# Design review: a nanobody against an Actinomycetota isomerase-family protein

The target is the mycothiol-dependent maleylpyruvate isomerase metal-binding domain-containing protein from Actinomycetota.

Target sequence: MKPADHIAALRRDTARIANAVQHRLDRAVPSCPGWQVADLVWHVSIVHMFWRMVASNAIAGPDTWSEPHRRHGDDLVPWFCEGAELTATVLESLAPNATAWTWGRRNTVDFIQRRVAQETAVHCWDALNAMGCNEPVEQALAVDGVDEFLDEVLPGLCQDLGGLVQTICLRANDSGDNWTIRVEDGSSHLTRACVRADATVTATASDLLLLLWGRCSPDQVQVDGDLAALQRFLTRANF

Starting nanobody, with both chains numbered sequentially: QVQLQESGGGLVQAGGSLRLSCAASGNIHSIFETGWYRQAPGKEREFVAAITIYGYRFYADSVKGRFTISRDNAKNTVYLQMNSLKPEDTAVYYCASSFKSYWGQGTQVTVSS

Predicted structure:
């Protein structure tokens, strides 16, 4: 996906969150145990604010970040909407290759544009799911999200996996995209193809994305081969 | 709210090792990163190390190569392995999460010469 596609997804998904959560701030978020909808909306709001400040060089990174005063009740959703649009406008105005602090391996604005869109998409799914709406993440965004997780997120997570990990293949049966991850000795190797693996997961791109982010379990997807290897991987990779 | 509880502090000789733990409970899905900070008597609190929810790690220059931050997702616990300890590492060590929005009560580390 291009940076403009990420900004469009961000605007769409913030509008979807705002519409879904009106007057339901006290509802539980099943995919985020211990959260009410107010907590979810607040979290997304501060994620948006943090990244727009980092991307615009208003702060250099987390050391100078100060969380704003939390909004409540009728103030929260309007504040979320205003902050989301400001974030989209700031990120849209910046060159994708401009330097900005990130926690990842790439310190560029396009990392931030992608990360904000992807985090908002998963939390949009969380909000809709809390309302009883089981809508998938949009296919192109979900494919991009699986690729982002495997290429940008997983390398950091592998440093905690320590022991022997195995080879896992992910097959998106709706888009035709395939990924194979070999994890060993604290590192990961991504191949964008289906190769021999200990376990192969077949699902929609949306379900693969949600699996990686702990929103669904291996029992809800087709798994061929060593299920225990997949479960060990997911237990260690999920937060 | 998020609650953070540090443990593993104590008295150790120079050159020794300690492992600090930070156990998180409560609304843990609001945690974006977890970090260790330390404060020696009469000094300002300073950054030591941090790990993001995605596993990326950051260290202060003074501890690089000696300290290792890690996480056990199953236990919602972040660890700080401190090796080759020096007297100047003596401080109260605090864990903090969500970019210093939540703090533990601290654990004392004392390194004798």
């Amino acid at each position: 996906m291009k940076p403009a596609d990420h900004i469009a997804a961000l605007r769409r998904d913030t509008a979807r969150i705002a519409n879904a959560v009106q007057h339901r701030l006290d509802r539980a978020v099943p995919s985020c145990p211990g959260w009410q909808v107010a907590d979810l909306v607040w979290h997304v709001s501060i994620v948006h604010m943090f990244w727009r400040m980092v991307a615009s060089n208003a702060i250099a990174g987390p050391d100078t970040w100060s969380e704003p005063h939390r909004r409540h009740g009728d103030d929260l959703v309007p504040w979320f909407c205003e902050g989301a649009e400001l974030t989209a406008t700031v990120l849209e105005s910046l060159a994708p290759n401009a330097t900005a602090w990130t926690w990842g391996r790439r310190n560029t604005v396009d990392f931030i544009q992608r990360r904000v869109a992807q985090e908002t998409a998963v939390h949009c799914w969380d909000a809709l799911n809390a309302m009883g709406c089981n809508e998938p993440v949009e296919q192109a965004l979900a494919v991009d999200g699986v690729d982002e997780f495997l290429d940008e997120v997983l390398p950091g997570l592998c440093q905690d996996l320590g022991g022997l990990v195995q080879t896992i293949c992910l097959r998106a049966n709706d888009s035709g995209d395939n990924w194979t991850i070999r994890v060993e000795d604290g590192s990961s190797h991504l191949t964008r193809a289906c190769v021999r693996a200990d376990a192969t997961v077949t699902a929609t791109a949306s379900d693969l994305l949600l699996l990686l982010w702990g929103r669904c379990s291996p029992d809800q997807v087709q798994v061929d081969g060593d299920l225990a290897a997949l479960q060990r991987f997911l237990t260690r990779a999920n937060f | 709210q998020v609650q953070l509880q540090e443990s593993g502090g104590g008295l150790v000789q120079a050159g020794g090792s300690l492992r600090l733990s930070c156990a998180a409970s409560g609304n843990i899905h609001s945690i974006f990163e977890t970090g260790w900070y330390r404060q020696a008597p009469g000094k300002e609190r300073e950054f030591v190390a941090a790990i993001t929810i995605y596993g990326y790690r950051f260290y202060a220059d003074s501890v690089k190569g000696r300290f290792t931050i890690s996480r056990d997702n199953a236990k919602n616990t972040v660890y700080l392995q401190m090796n080759s300890l020096k007297p100047e590492d003596t401080a109260v060590y605090y864990c903090a999460s969500s970019f210093k929005s939540y703090w533990g009560q601290g654990t004392q580390v004392t390194v004798s010469s």

Every structure and outcome below was computed by a model, and none has been tested in the laboratory.

## CDR2 beside W101 and W103

The first mutant carried F58I, in CDR2. It was predicted to bind about as well as the starting design, so F58 stayed. In the start, the F58 ring lay against the target's W101 and W103. I58 kept only a slight contact with W101. Isoleucine is smaller and has no ring, but it is still hydrophobic, which may be why the loss of contact cost so little in the prediction.

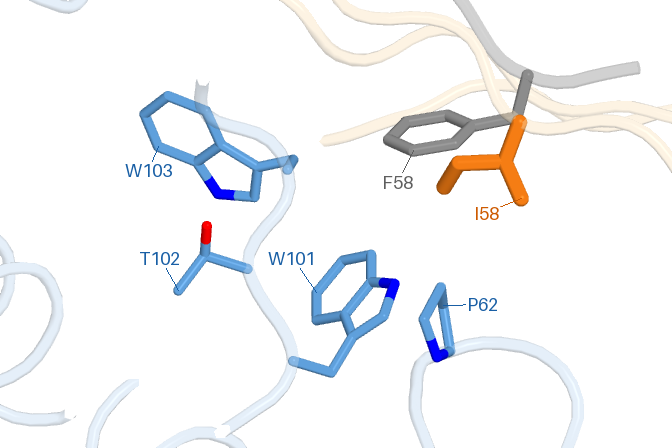
Close-up of F58I near target residues P62, W101, T102 and W103, with the old side chain in gray, the new one in orange and the target in blue. Throughout, dashed lines are the polar contacts of just the one model drawn; the text follows the consensus of the predictions, so the two can differ.

## CDR3 against F50, P62, W65 and E67

The next mutant changed the CDR3 residue F99 to tyrosine, F99Y. Predicted affinity was essentially unchanged, and F99 was kept. Both side chains packed against the target's F50, P62 and W65. The model also showed a hydrogen bond from the backbone of Y99 to W65, though this brought no visible gain. The likely reason for the tie is that tyrosine keeps the aromatic ring this greasy patch was already contacting.

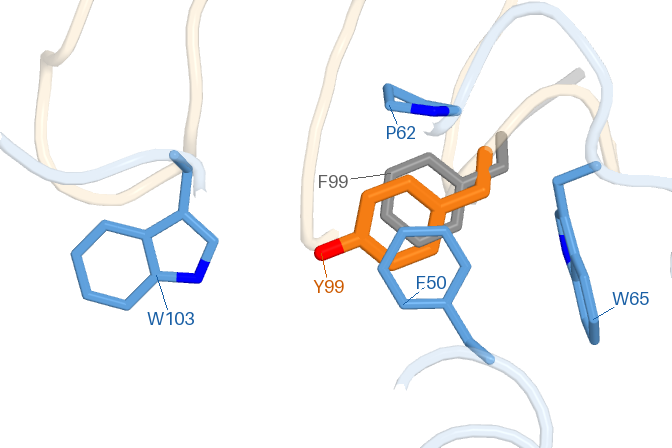
Close-up of F99Y with target residues F50, P62, W65 and W103.

S98N came next, one position earlier in CDR3. This change was predicted to boost binding, and N98 became part of the current lead. S98 had only brushed the target's E67, and N98 itself did little more, touching E67 and W65 lightly. The clearer difference was at the binder's Y102, which now packed against E67 and hydrogen-bonded to it. Meanwhile, H29 lost its packing on P33 and F58 lost its packing on W101. The gain may therefore have come through Y102 more than through the new side chain, but the contacts do not settle this.

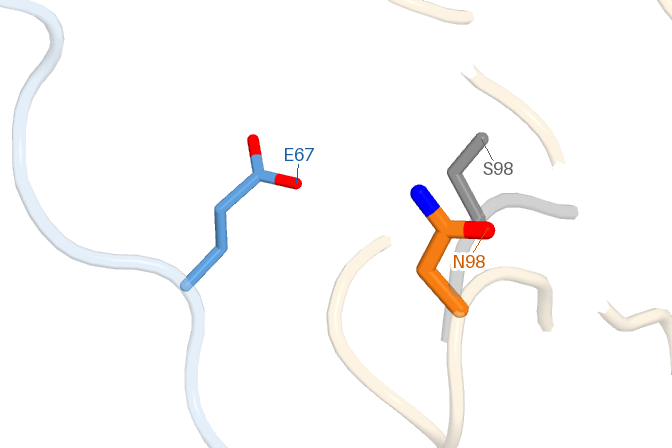
Close-up of S98N with target residue E67.

## CDR1 at P33 and W35, and CDR3 at D63

In CDR1, the mutant H29F was computed to be strongly unfavorable, far below the current lead, so H29 stayed. H29 had been packing on the target's W35 and hydrogen-bonding through its side chain to the backbone of P33. With F29, the model no longer gave a placement that could be trusted. Phenylalanine cannot make that hydrogen bond, which may be part of the reason.

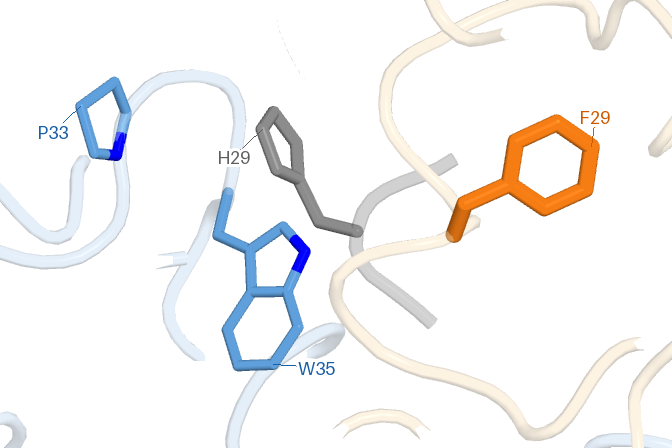
Close-up of H29F, with the variant laid onto the earlier design's pose, beside target residues P33 and W35.

K100R, in CDR3, followed. It was predicted to bind far better, and R100 joined N98 in the current lead. The K100 side chain had packed on the target's D63 and hydrogen-bonded to that residue's backbone. R100 kept both contacts and added a hydrogen bond to the backbone of P62. Arginine is positively charged like lysine but can form more hydrogen bonds, which plausibly suits this stretch beside an acidic residue. The gain came even though H29 lost its hydrogen bond to P33.

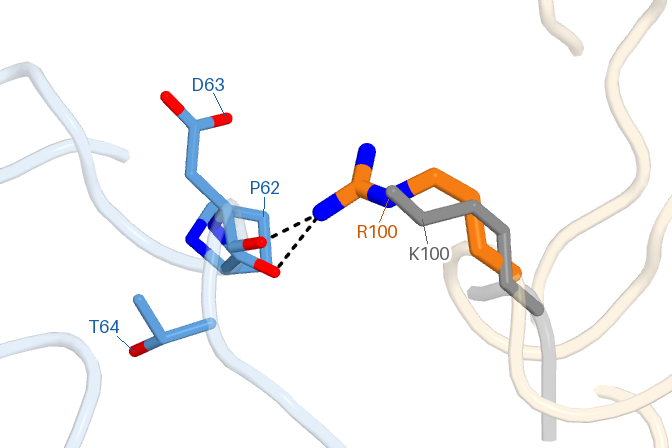
Close-up of K100R with target residues P62, D63 and T64.

H29F was then tried again, now alongside R100. Once more it was far inferior by the score, and H29 was retained. This time H29 had only a light contact with W35 to lose, yet the model again failed to settle on a reliable pose. A lost hydrogen bond to P33 cannot explain this second result, because that bond was already gone. The contacts leave the cause open; the consistent finding is that phenylalanine was poorly tolerated here.

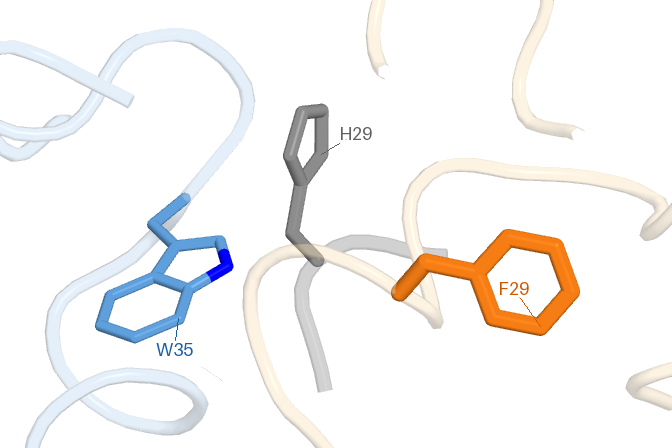
Close-up of H29F, with the variant laid onto the earlier design's pose, beside target residue W35.

## CDR3 from F99 to Y102

F99D put an acidic residue where F99Y had kept a ring. Predicted affinity fell sharply, and the change was dropped. In the current lead, F99 packed on the target's F50, P62, W65 and W101, and with D99 no dependable pose remained. Aspartate is small and charged, so it is probably a poor replacement for a ring among such hydrophobic neighbors. Tyrosine had held its own at the same position.

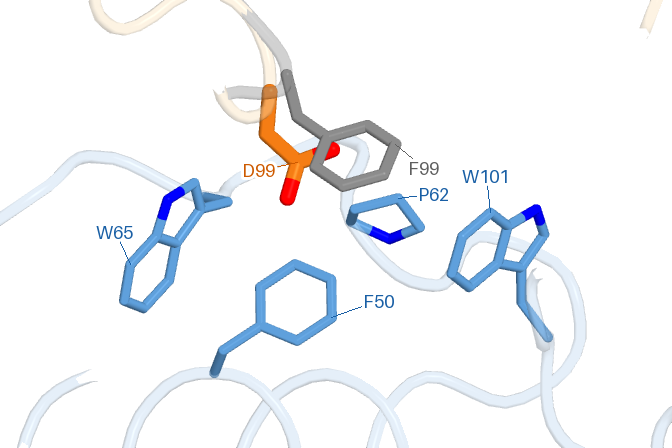
Close-up of F99D, with the variant laid onto the earlier design's pose, among target residues F50, P62, W65 and W101.

Y102V, at the far end of CDR3, was predicted to diminish binding greatly, and Y102 was kept. Y102 had packed on the target's E67 and hydrogen-bonded to it, whereas V102 held no lasting contact with the target. Elsewhere, H29 regained P33 and F32 gained W103. Against that, Y56 lost P155, F99 lost W101, and the framework residue R71 lost its salt bridge with D160. Valine is shorter than tyrosine and has no polar group, so it could replace neither of the E67 contacts.

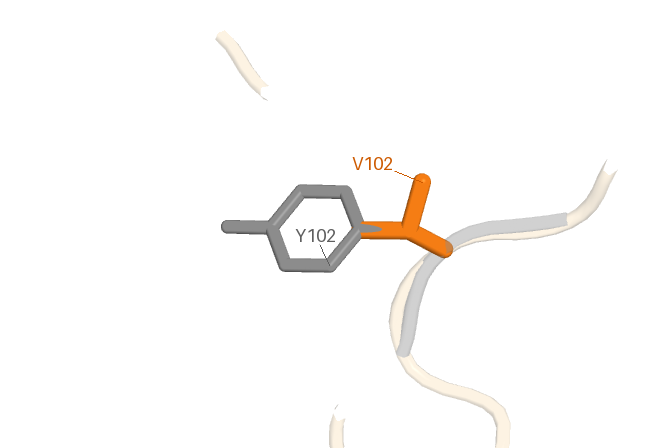
Close-up of Y102V, with the old binder laid onto the new pose and no target residue close enough to be drawn.

Y102N tested a polar side chain at the same position. It too was predicted to bind far worse, and the current lead stood. N102 made no steady contact with the target, so the link to E67 was lost again. N27 picked up a hydrogen bond to W35 and F58 regained W101, but Y56 lost P155 and R100 lost its hydrogen bond to the backbone of P62. Since asparagine can form hydrogen bonds, polarity alone was evidently not enough. Valine and asparagine are both smaller than tyrosine and lack its ring, which may be what they had in common here.

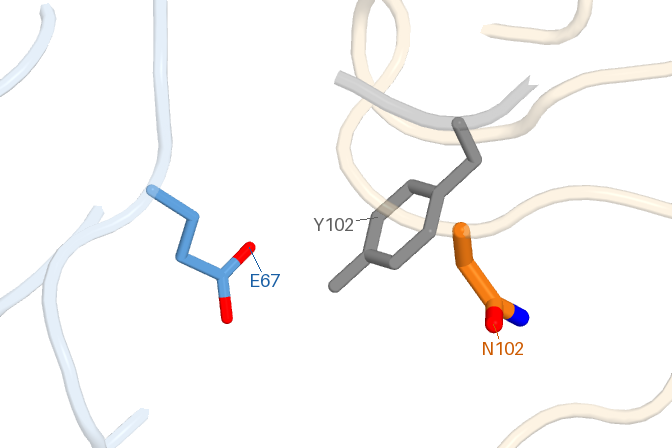
Close-up of Y102N with target residue E67.

N98S restored the original serine while leaving R100 in place. It was computed to be highly unfavorable, and N98 stayed. By this stage N98 was hydrogen-bonding to the target's E67; with S98, the model lost confidence in the pose. Serine is shorter, so it may not reach E67 as well. The drop was larger than the earlier gain from S98N, which hints that N98 mattered more once R100 was present.

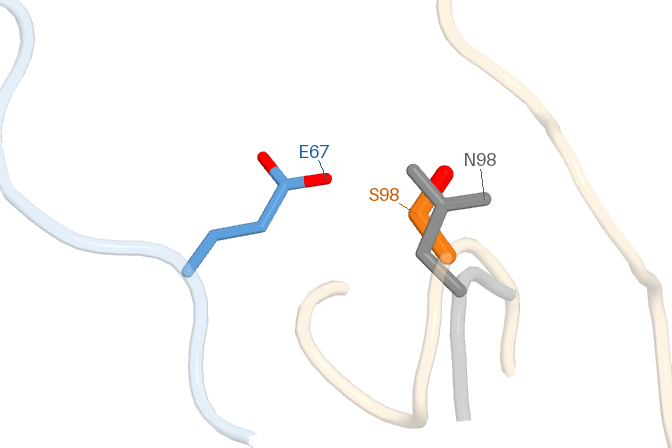
Close-up of N98S, with the variant laid onto the earlier design's pose, beside target residue E67.

## CDR2 across W103 and the helical residues

Y54I, in the middle of CDR2, was predicted to bind far worse than the current lead, so Y54 was kept. Y54 had packed on the target's W103, V153 and W213, and its backbone had paired with that of L157. No trustworthy pose survived with I54. Isoleucine is hydrophobic but has no aromatic ring, and losing that broad surface between two tryptophans is a reasonable explanation.

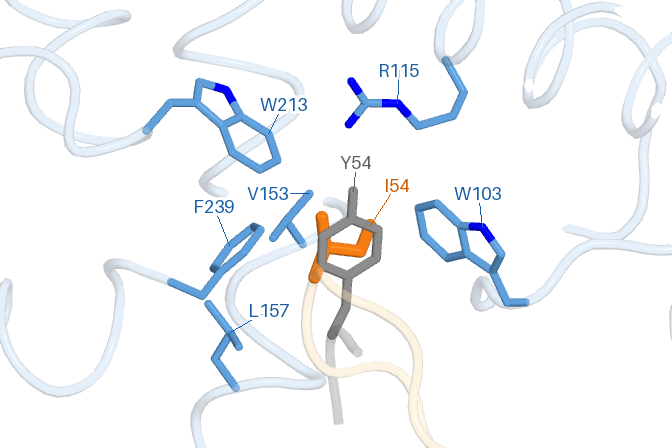
Close-up of Y54I with target residues W103, R115, V153, L157, W213 and F239.

Y56P, two positions along, also sent predicted affinity down steeply, and Y56 remained. Y56 had contacted W103, G104, R105, E152, P155 and G156, with a side-chain hydrogen bond to the backbone of E152. With P56, the model could not place the binder with confidence. Proline has no ring of comparable reach, so much of that contact was probably lost.

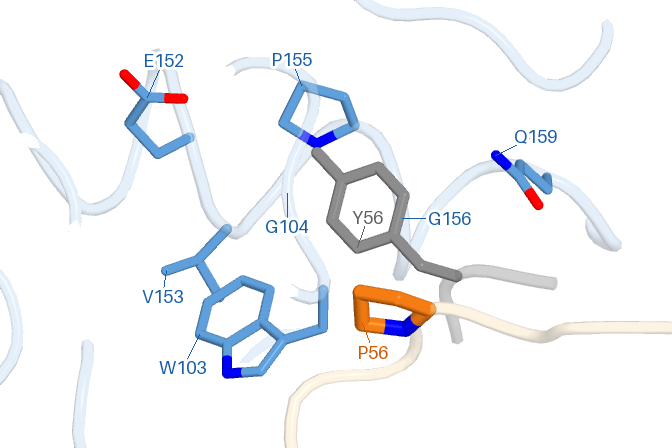
Close-up of Y56P with target residues W103, G104, E152, V153, P155, G156 and Q159.

Y56F kept the ring and removed only the hydroxyl. It was predicted to bind about as well as the current lead, and Y56 was left in place. F56 still packed on W103, P155 and G156, and it gained V153. The hydrogen bond to E152 disappeared, as did one between R57 and Q159. The ring therefore seems to matter more here than the hydroxyl.

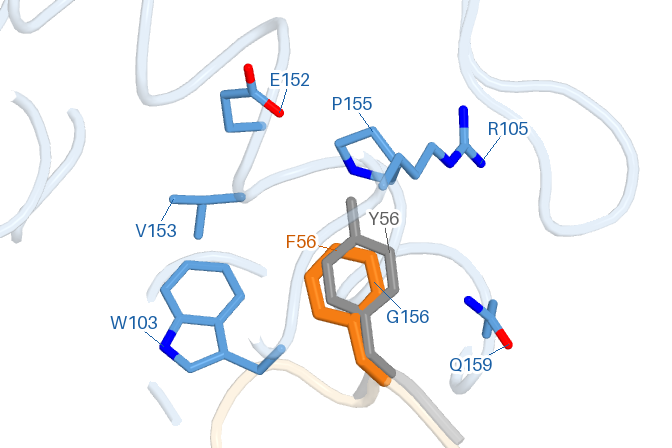
Close-up of Y56F with target residues W103, R105, E152, V153, P155, G156 and Q159.

T52I, at the start of CDR2's contact surface, was predicted to bind better, and I52 was carried forward. Both T52 and I52 packed on the target's W103, so the contact lists look the same. Isoleucine is larger and more hydrophobic than threonine, which may suit a tryptophan surface better.

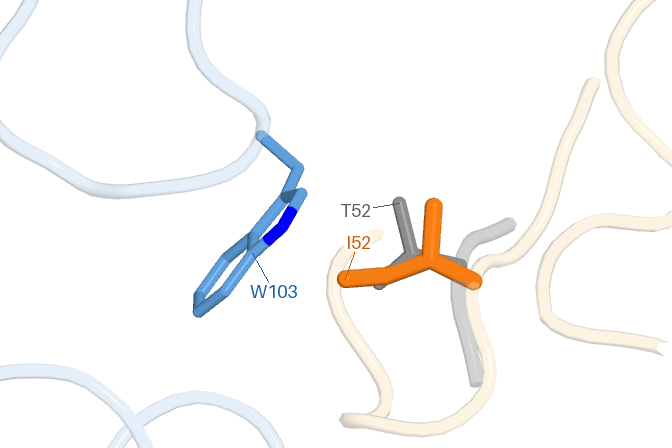
Close-up of T52I with target residue W103.

## The final design

The best design combined S98N, K100R and T52I, and it was predicted to bind far better than the start.

Final nanobody: QVQLQESGGGLVQAGGSLRLSCAASGNIHSIFETGWYRQAPGKEREFVAAIIIYGYRFYADSVKGRFTISRDNAKNTVYLQMNSLKPEDTAVYYCASNFRSYWGQGTQVTVSS

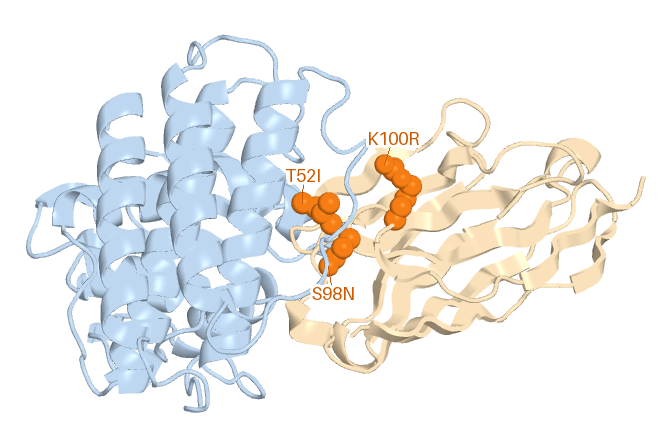
The whole final complex, with the target in pale blue, the binder in pale orange and the side chains that differ from the start as orange spheres.

## What this target wants from a binder

The predictions favor a CDR3 with an aromatic residue at 99 for the pocket of F50, P62 and W65, and arginine at 100 beside P62 and D63. They also favor tyrosine at 102 and asparagine at 98, both near E67. An acidic residue at 99 and small side chains at 102 are best avoided.

In CDR2, the predictions favor tyrosine at 54, an aromatic ring at 56 and isoleucine at 52, all against W103. Position 58 accepted either phenylalanine or isoleucine. Isoleucine at 54 and proline at 56 are poor choices.

In CDR1, histidine at 29 is worth keeping and phenylalanine worth avoiding, though the reason is unclear. In the final model, R57 and R71 both form salt bridges with D160, but neither position was varied, so their importance remains an open question.